# Shaping a minibinder against an antibiotic biosynthesis monooxygenase

The target was an antibiotic biosynthesis monooxygenase from an Actinomycetota bacterium, possibly a single domain of the full protein. The binding site spread across a face of its beta sheet and onto neighbouring loops and helices.

Target sequence: MAYFVFVRFKVRPGTINSFLPELEKAAKSTRTEVGCLQYEYAIDAADENAVILFEKYVDLAAFEVHRSMDYLKSFRSAVSELFDGEPLIIRGAQ

Starting binder, 90 residues: DDDDDDDLFDLFADDDDDDFLAVMSLESLRQALKELKKIVREYERAIKKLGPSGDPAAKKRYKRFLKVLREALSLVESAIKRVEAAAKAQ

Co-folded model of the target and the binder:
């Protein structure tokens, strides 16, 4: 049963160009996971400082493997100071 | 309380909660649907604003991601139907 995650989050003004290269690195690594079906992001059409991310995994266990990866810990460490405000998070099976 | 940062950390952090397995409440799903529809409309507006003479690469990127957004929309709509069906059993 596929597991999906949809996130819309903002980064502090002036930091998007520091943020996107780190996200692309994480995305490239994530797409190599055997359990990752989709990992796609774009800048919000209405806000140049907002990013939309959509992820799909073969099941929840595959998502848990993804969450444990060292490159995600590296990603968080690199970008933790750049986030701005509360995200929209939607997740579930199917 | 620092809920704003916690939500983002929960997505990317090691954690020991099972929120990822939990079915989102009907209220949360309906709010999520409302927000997702706004995002879809903004993408549709952006594509229209580019018009026939807009940058073809930008238009293609927007259209490709609009398909992603519509997939997410469909998933949320299906989740709402499942939760509504379960609620009517009470």
């Amino acid at each position: 049963m596929a597991y999906f995650v949809f996130v819309r989050f903002k980064v502090r003004p002036g930091t998007i160009n520091s943020f996107l290269p780190e996200l692309e690195k994480a995305a490239k690594s994530t797409r190599t996971e055997v359990g990752c079906l989709q990992y796609e992001y774009a800048i919000d059409a209405a806000d140049e400082n907002a990013v939309i991310l959509f992820e799909k995994y073969v099941d929840l266990a595959a998502f848990e493997v993804h969450r444990s990866m060292d490159y995600l810990k590296s990603f968080r460490s690199a970008v933790s100071e750049l986030f701005d405000g509360e995200p929209l998070i939607i997740r579930g099976a199917q | 309380d620092d809920d704003d940062d916690d939500d983002l950390f929960d997505l990317f952090a090691d954690d020991d909660d099972d929120d990822f397995l939990a079915v989102m409440s009907l209220e949360s799903l309906r709010q999520a649907l409302k927000e997702l529809k706004k995002i879809v409309r903004e993408y549709e507006r952006a594509i229209k604003k580019l018009g026939p003479s807009g940058d073809p690469a930008a238009k293609k990127r927007y259209k490709r991601f609009l398909k992603v957004l519509r997939e997410a929309l469909s998933l949320v709509e299906s989740a709402i139907k499942r939760v509504e069906a379960a609620a009517k059993a009470q």

In the binder, helix 1 and a long loop led into helices 2 and 3, which lay across the target's sheet. Each candidate was made from the running best and compared with it. All structures and binding verdicts here were computed, and none was measured.

## Helices 2 and 3 against the sheet

The first candidate carried Y43Q, and the model suggested that this left affinity far lower than before. In helix 2, the binder's Tyr43 had donated a hydrogen bond to the backbone of target Ile43 and rested against target Asp44 and Ala45. Glutamine only grazed Asp44, Ala45 and Ile52. The binder moved, and its loop lost contacts with target Tyr3, Leu60 and Phe63. Although glutamine can form hydrogen bonds, it probably lacked the reach and flat surface that let tyrosine do both jobs.

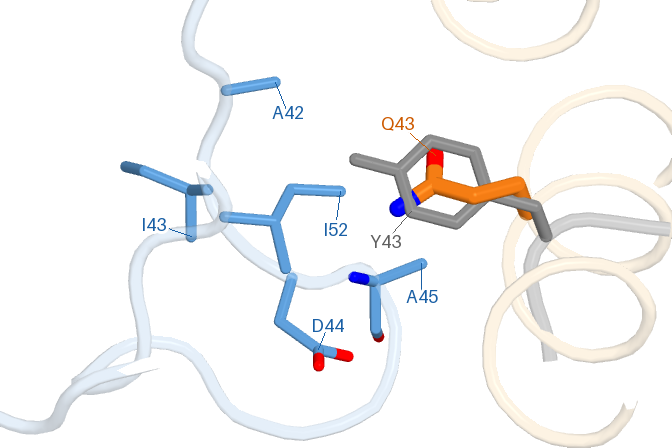
Y43Q near target Ile43, Asp44, Ala45 and Ile52, with the old side chain in gray, the new one in orange and target residues in blue. The close-ups each come from a single predicted structure, whose polar contacts are dashed; the text goes by what most predictions agree on, which may be fewer bonds.

Next, A32M/V68N pushed predicted binding sharply downward. The binder's Ala32 in helix 2 had touched target Ile90, and its Val68 in helix 3 had leaned on target Phe54. With both replaced, the complex could not be modelled reliably. Methionine may have crowded a tight space, or asparagine may have put a polar amide against a nonpolar ring, but the two effects could not be separated.

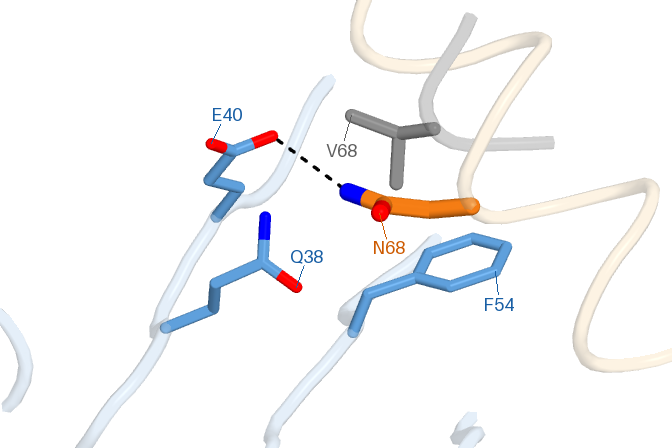
V68N beside target Gln38, Glu40 and Phe54.

## The loop and its flanking contacts

With F20Y, predicted binding was on par with the running best. In the binder's loop, Phe20 had lain among target Tyr3, Leu60, Phe63, Arg67 and Arg91. Tyrosine kept the backbone hydrogen bond to Tyr3 and the contacts with Leu60 and Arg67, and it formed hydrogen bonds to target Glu64 and Arg67. The new polar contacts plausibly just offset the lost packing, so the starting design remained the running best.

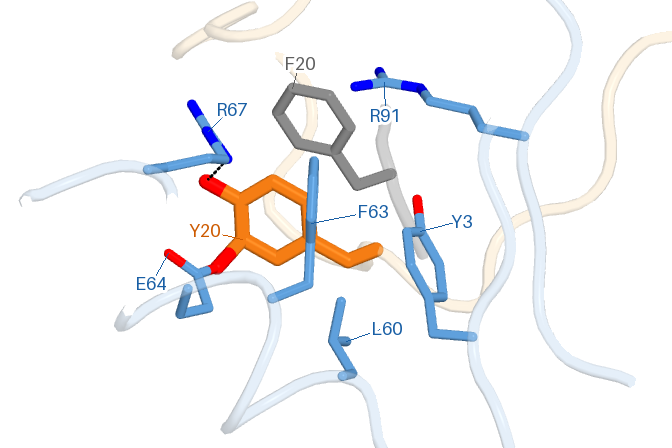
F20Y among target Tyr3, Leu60, Phe63, Glu64, Arg67 and Arg91.

Adding D10E to the binder was expected to make little difference. Asp10 in helix 1 had only brushed target Arg67, and the longer glutamate found no lasting partner. The binder's loop again lost its contacts with target Tyr3, Leu60 and Phe63, this time without a predicted cost, which suggested that they were dispensable.

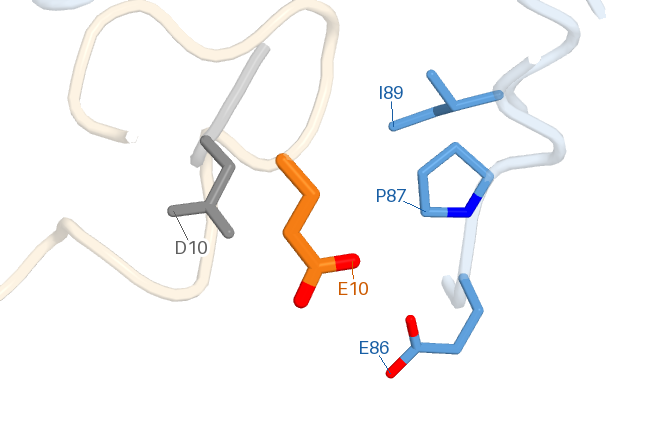
D10E with target Glu86, Pro87 and Ile89, the old binder laid onto the new pose.

For D19N/V68I, the model indicated a much lower affinity. The binder's loop residue Asp19 gave up a faint contact with target Arg91. At position 68, isoleucine kept valine's contact with target Phe54 and also reached Ile52, but the binder shifted and the same loop contacts dropped away. The extra methyl group may have disturbed a close fit against the sheet, although the lost charge at position 19 could also have mattered.

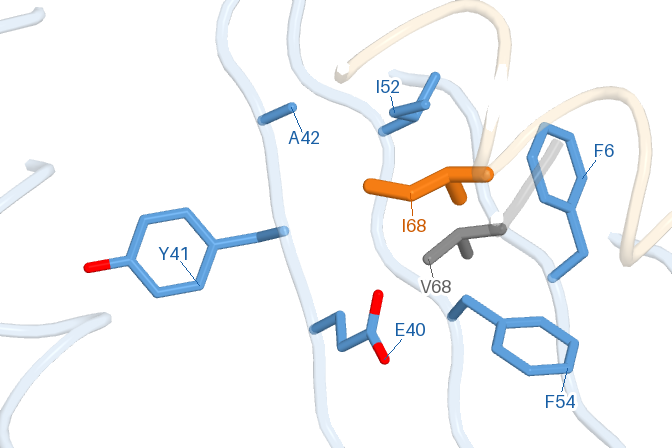
V68I near target Phe6, Glu40, Ile52 and Phe54.

## Hydrophobic contacts on and around the sheet

The pair F12Y/F65L drove computed binding steeply down. In helix 1, the binder's Phe12 had nestled against target Phe75 and Arg76, with a backbone hydrogen bond to the latter. In helix 3, its Phe65 had covered target Glu40, Tyr41, Ala42 and Ile52. No dependable bound arrangement emerged, and this candidate alone could not show whether the added hydroxyl or the missing ring was responsible.

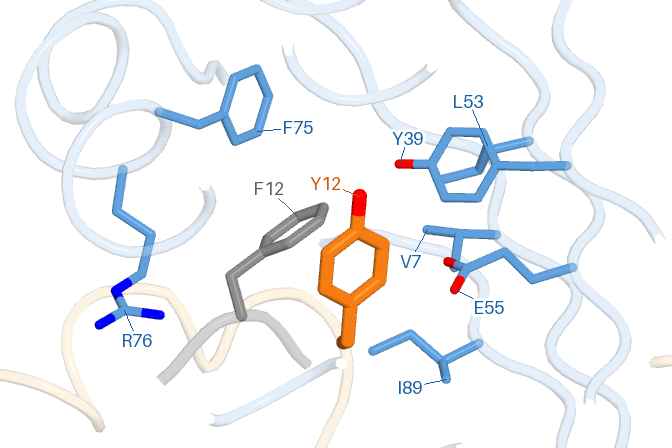
F12Y with target Val7, Phe75, Arg76 and Ile89, the variant laid onto the earlier design's pose.

The L69R candidate was predicted to be far looser than the running best. The binder's Leu69, in helix 3, had sat against target Phe6 on the sheet, and with arginine the model could not settle on a placement. Burying a long, charged side chain means stripping away its water, and this nonpolar patch probably offered nothing in return.

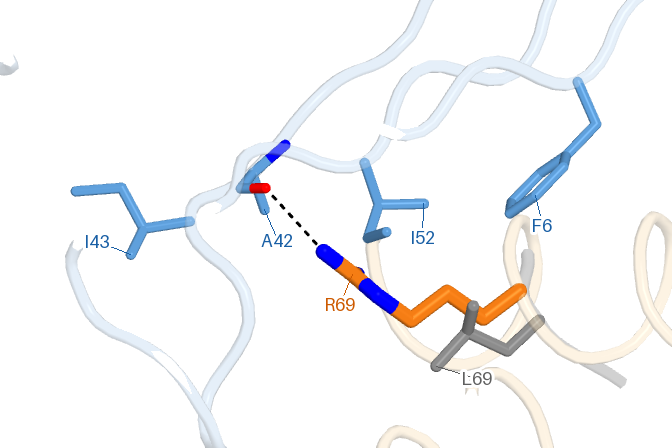
L69R facing target Phe6, Ala42, Ile43 and Ile52.

Introducing A13R/L36W was expected to weaken binding. The binder's loop position 13 lost its backbone hydrogen bond to target Arg67. In helix 2, Leu36 had touched target Phe6, whereas tryptophan also reached Val7, Ile52, Leu88 and Ile90. The binder repositioned, trading some contacts for others. The large indole may have wedged the partners out of their earlier fit, though its effect was not isolated. Touching more of the target did not ensure a better prediction.

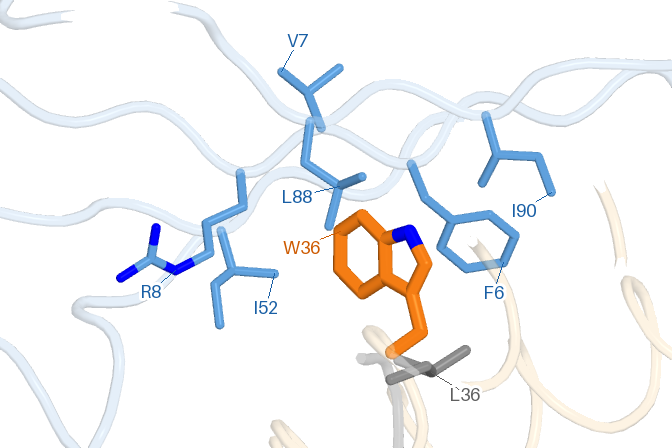
L36W among target Phe6, Val7, Arg8, Ile52, Leu88 and Ile90.

Tested alone, F65L left modelled affinity far below that of the running best. Once leucine replaced the binder's ring over target Glu40, Tyr41, Ala42 and Ile52, the predicted complex became unreliable. Being hydrophobic was apparently not enough here, and the broad, flat face of phenylalanine seemed to matter. This mutation sufficed to account for the F12Y/F65L result, leaving the effect of F12Y unknown.

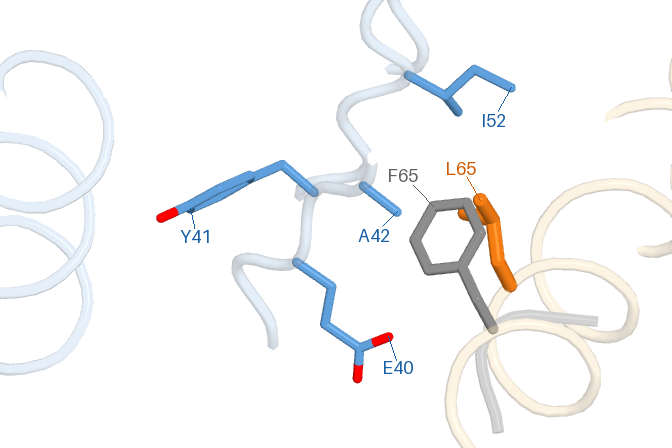
F65L over target Glu40, Tyr41, Ala42 and Ile52.

## Helix 1 and the rim of the site

The combination L8F/R64N moved predicted binding upward. In helix 1, the binder's Leu8 had only skimmed target Phe83, while phenylalanine settled against both Phe83 and Pro87. In helix 3, Arg64 had weakly approached target Glu40, and asparagine made no persistent contact. The binder's Met24 also gained a contact with target Arg91 and its Val76 with target Phe4, while Phe20 lost its backbone hydrogen bond.

Aromatic rings pair well with each other and with proline, which made Phe8 an appealing explanation, but neither mutation was tested alone. Both were carried forward in the new running best.

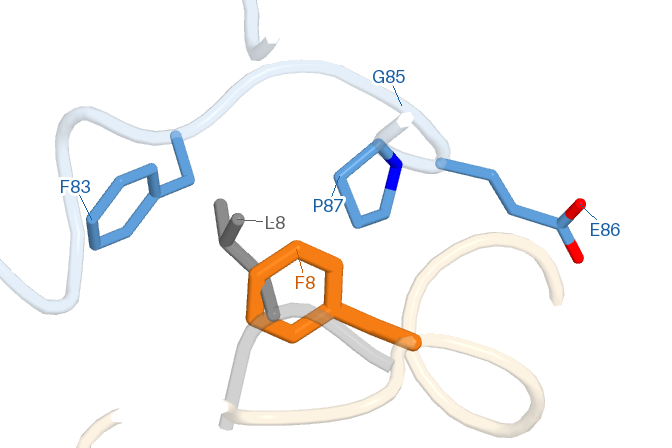
L8F beside target Phe83, Gly85, Glu86 and Pro87, the old binder laid onto the new pose.

On this background, L11Y gave predicted binding level with the running best. The binder's Leu11, in helix 1, had by then been modelled with a backbone hydrogen bond to target Arg67, and tyrosine held no consistent contact. Leu11 had touched target Val7 in the starting design, so this stretch seemed loosely placed and unlikely to depend on one side chain.

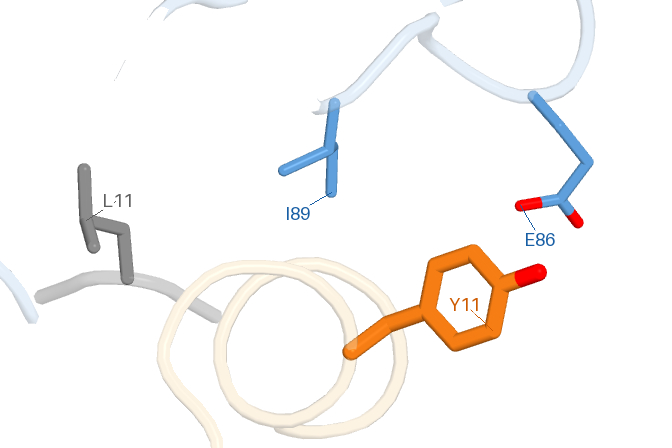
L11Y with target Glu86 and Ile89, the old binder laid onto the new pose.

Adding A32G was expected to make binding tighter. The binder's Ala32 had pressed against target Ile90, whereas glycine only lightly touched Leu88 and Ile90. The contacts did not explain the gain, and glycine usually costs a helix some stability. Removing the methyl group may have let helix 2 sit more comfortably, an idea compatible with the poor prediction for the pair containing the bulkier Met32. Gly32 joined Phe8 and Asn64 in the running best.

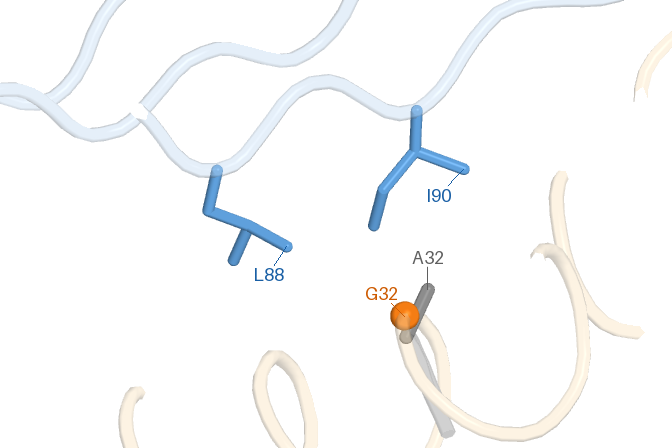
A32G next to target Leu88 and Ile90.

The model suggested that D7I left affinity about where it was. The binder's Asp7, in helix 1, had no regular partner, and isoleucine merely brushed target Arg76. The binder's Leu21 regained contact with target Leu60. Presumably position 7 was too exposed for a hydrophobic side chain to bury much surface.

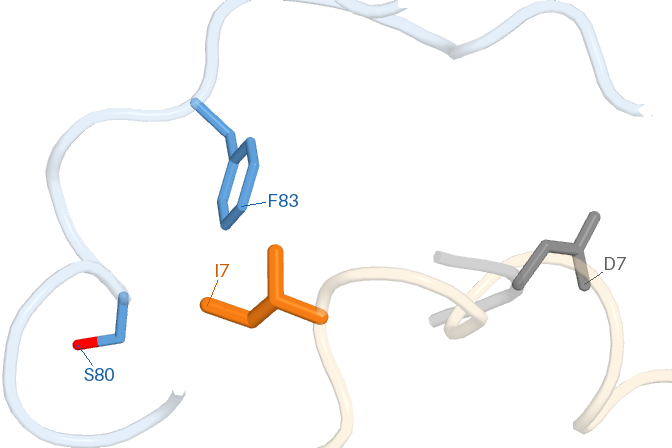
D7I with target Ser80 and Phe83, the old binder laid onto the new pose.

## The loop and the later turns of helix 3

A22P moved computed binding neither up nor down to any real extent. Ala22 in the binder's loop had stayed clear of the target, while proline made a glancing contact with target Arg91, and the adjacent Leu21 met target Arg67. Proline restricts the backbone and can stiffen a loop, but no benefit showed here.

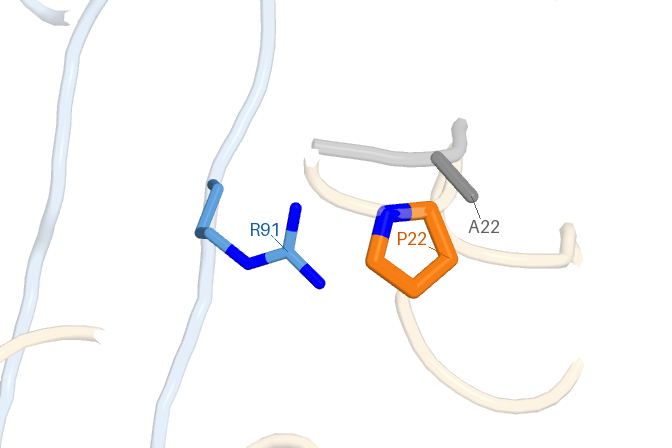
A22P near target Arg91.

The D14L/V76T candidate was predicted to bind about as well as the running best. The binder's loop position 14 did not engage the target with either side chain. In helix 3, Val76 had contacted target Phe4 and Ile90. Threonine kept only Ile90, while the binder's Leu69 picked up target Ile52. Threonine has nearly the shape of valine, which may explain why its hydroxyl was tolerated.

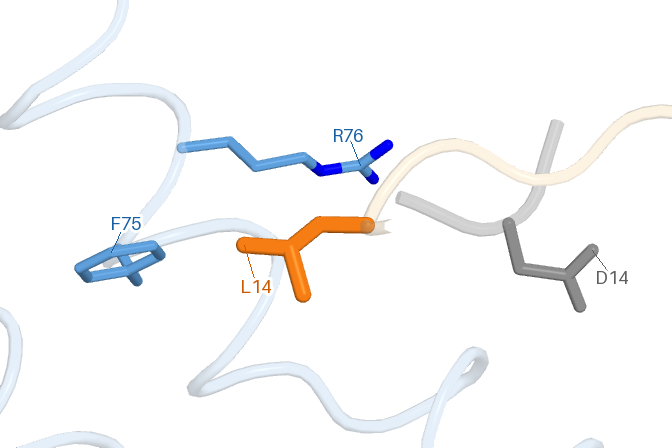
D14L with target Phe75 and Arg76, the old binder laid onto the new pose.

Putting L21Y/A72D into the binder was expected to weaken binding greatly. Leu21 in the loop had been only loosely near target Arg67 and Arg91, whereas Ala72 in helix 3 had been tucked against target Phe6 and Phe54. The candidate yielded no trustworthy complex. A carboxylate forced against those rings was the likelier cause, although the pairing left this unproven.

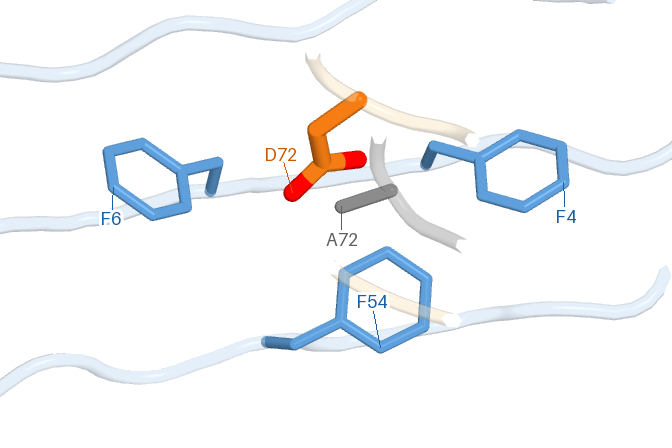
A72D facing target Phe4, Phe6 and Phe54.

According to the model, D18Q left affinity essentially unchanged. Neither aspartate nor glutamine at this binder loop position kept hold of the target, so the charge probably mattered little. Contacts appeared elsewhere, between binder Phe8 and target Glu86 and between binder Leu21 and target Leu60, without altering the verdict.

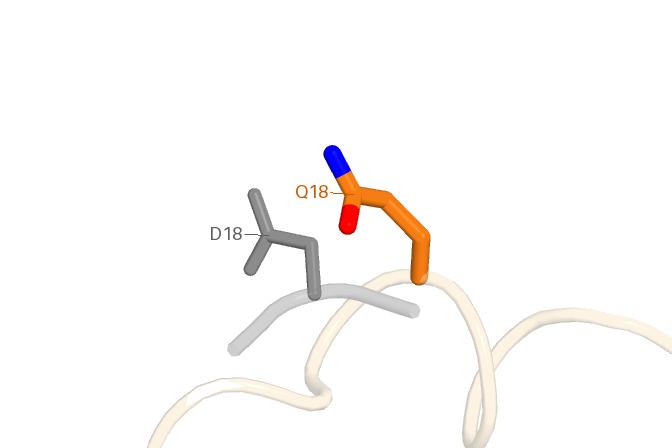
D18Q, with no target residue close enough to be drawn.

D19P/A79V likewise pushed predicted binding in neither direction. The binder's Asp19 had been unengaged in the running best, and with proline the loop backbone formed a hydrogen bond to target Arg91. In helix 3, valine at position 79 rested on target Phe4, as alanine had. An exposed hydrogen bond competes with water, and the larger side chain found no new partner, which may be why the pair added nothing.

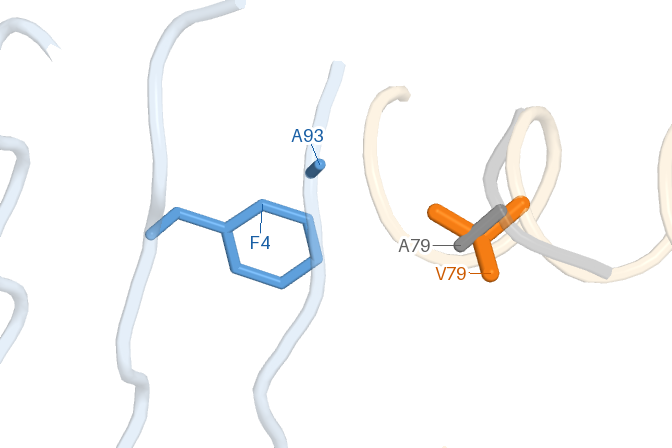
A79V beside target Phe4 and Ala93.

## The interface as a whole

The best design overall carried L8F/A32G/R64N. It was predicted to bind far more strongly than the starting design, and its interface was modelled with confidence.

Final binder: DDDDDDDFFDLFADDDDDDFLAVMSLESLRQGLKELKKIVREYERAIKKLGPSGDPAAKKRYKNFLKVLREALSLVESAIKRVEAAAKAQ

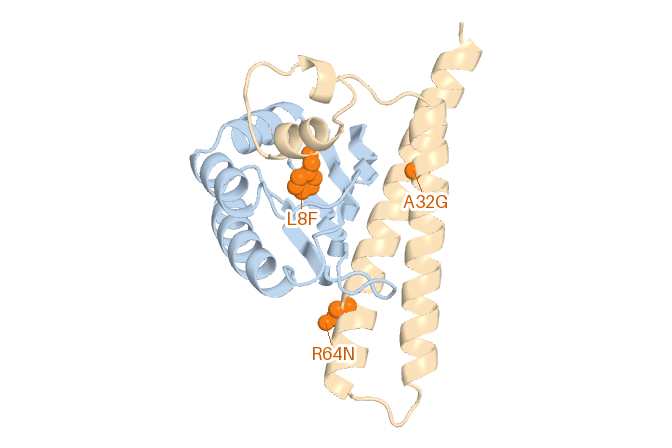
The whole final complex, with the target in pale blue, the binder in pale orange and the side chains that differ from the start as orange spheres.

The predictions favored a close, mostly nonpolar fit of helices 2 and 3 against the target's sheet. Single mutations gave the clearest support to three binder positions: tyrosine at 43 to reach the backbone of target Ile43, an aromatic ring at 65 over target Glu40, Tyr41, Ala42 and Ile52, and an uncharged, hydrophobic side chain at 69 against target Phe6. Paired mutations pointed more tentatively to keeping the binder's Leu36, Val68 and Ala72 against target Phe6 and Phe54. The binder's Glu71 formed a salt bridge with target Lys56 at the edge of this patch, but was never varied.

Around that core, the predictions favored glycine at binder position 32, near target Leu88 and Ile90, and phenylalanine at position 8, against target Phe83, together with asparagine at 64. Most other changes in helix 1 and the loop made little predicted difference. The changes to avoid, by these predictions, were shrinking the aromatic side chains at 43 and 65, placing charge against the sheet's nonpolar patch and, less certainly, adding bulk where the helices already fitted closely.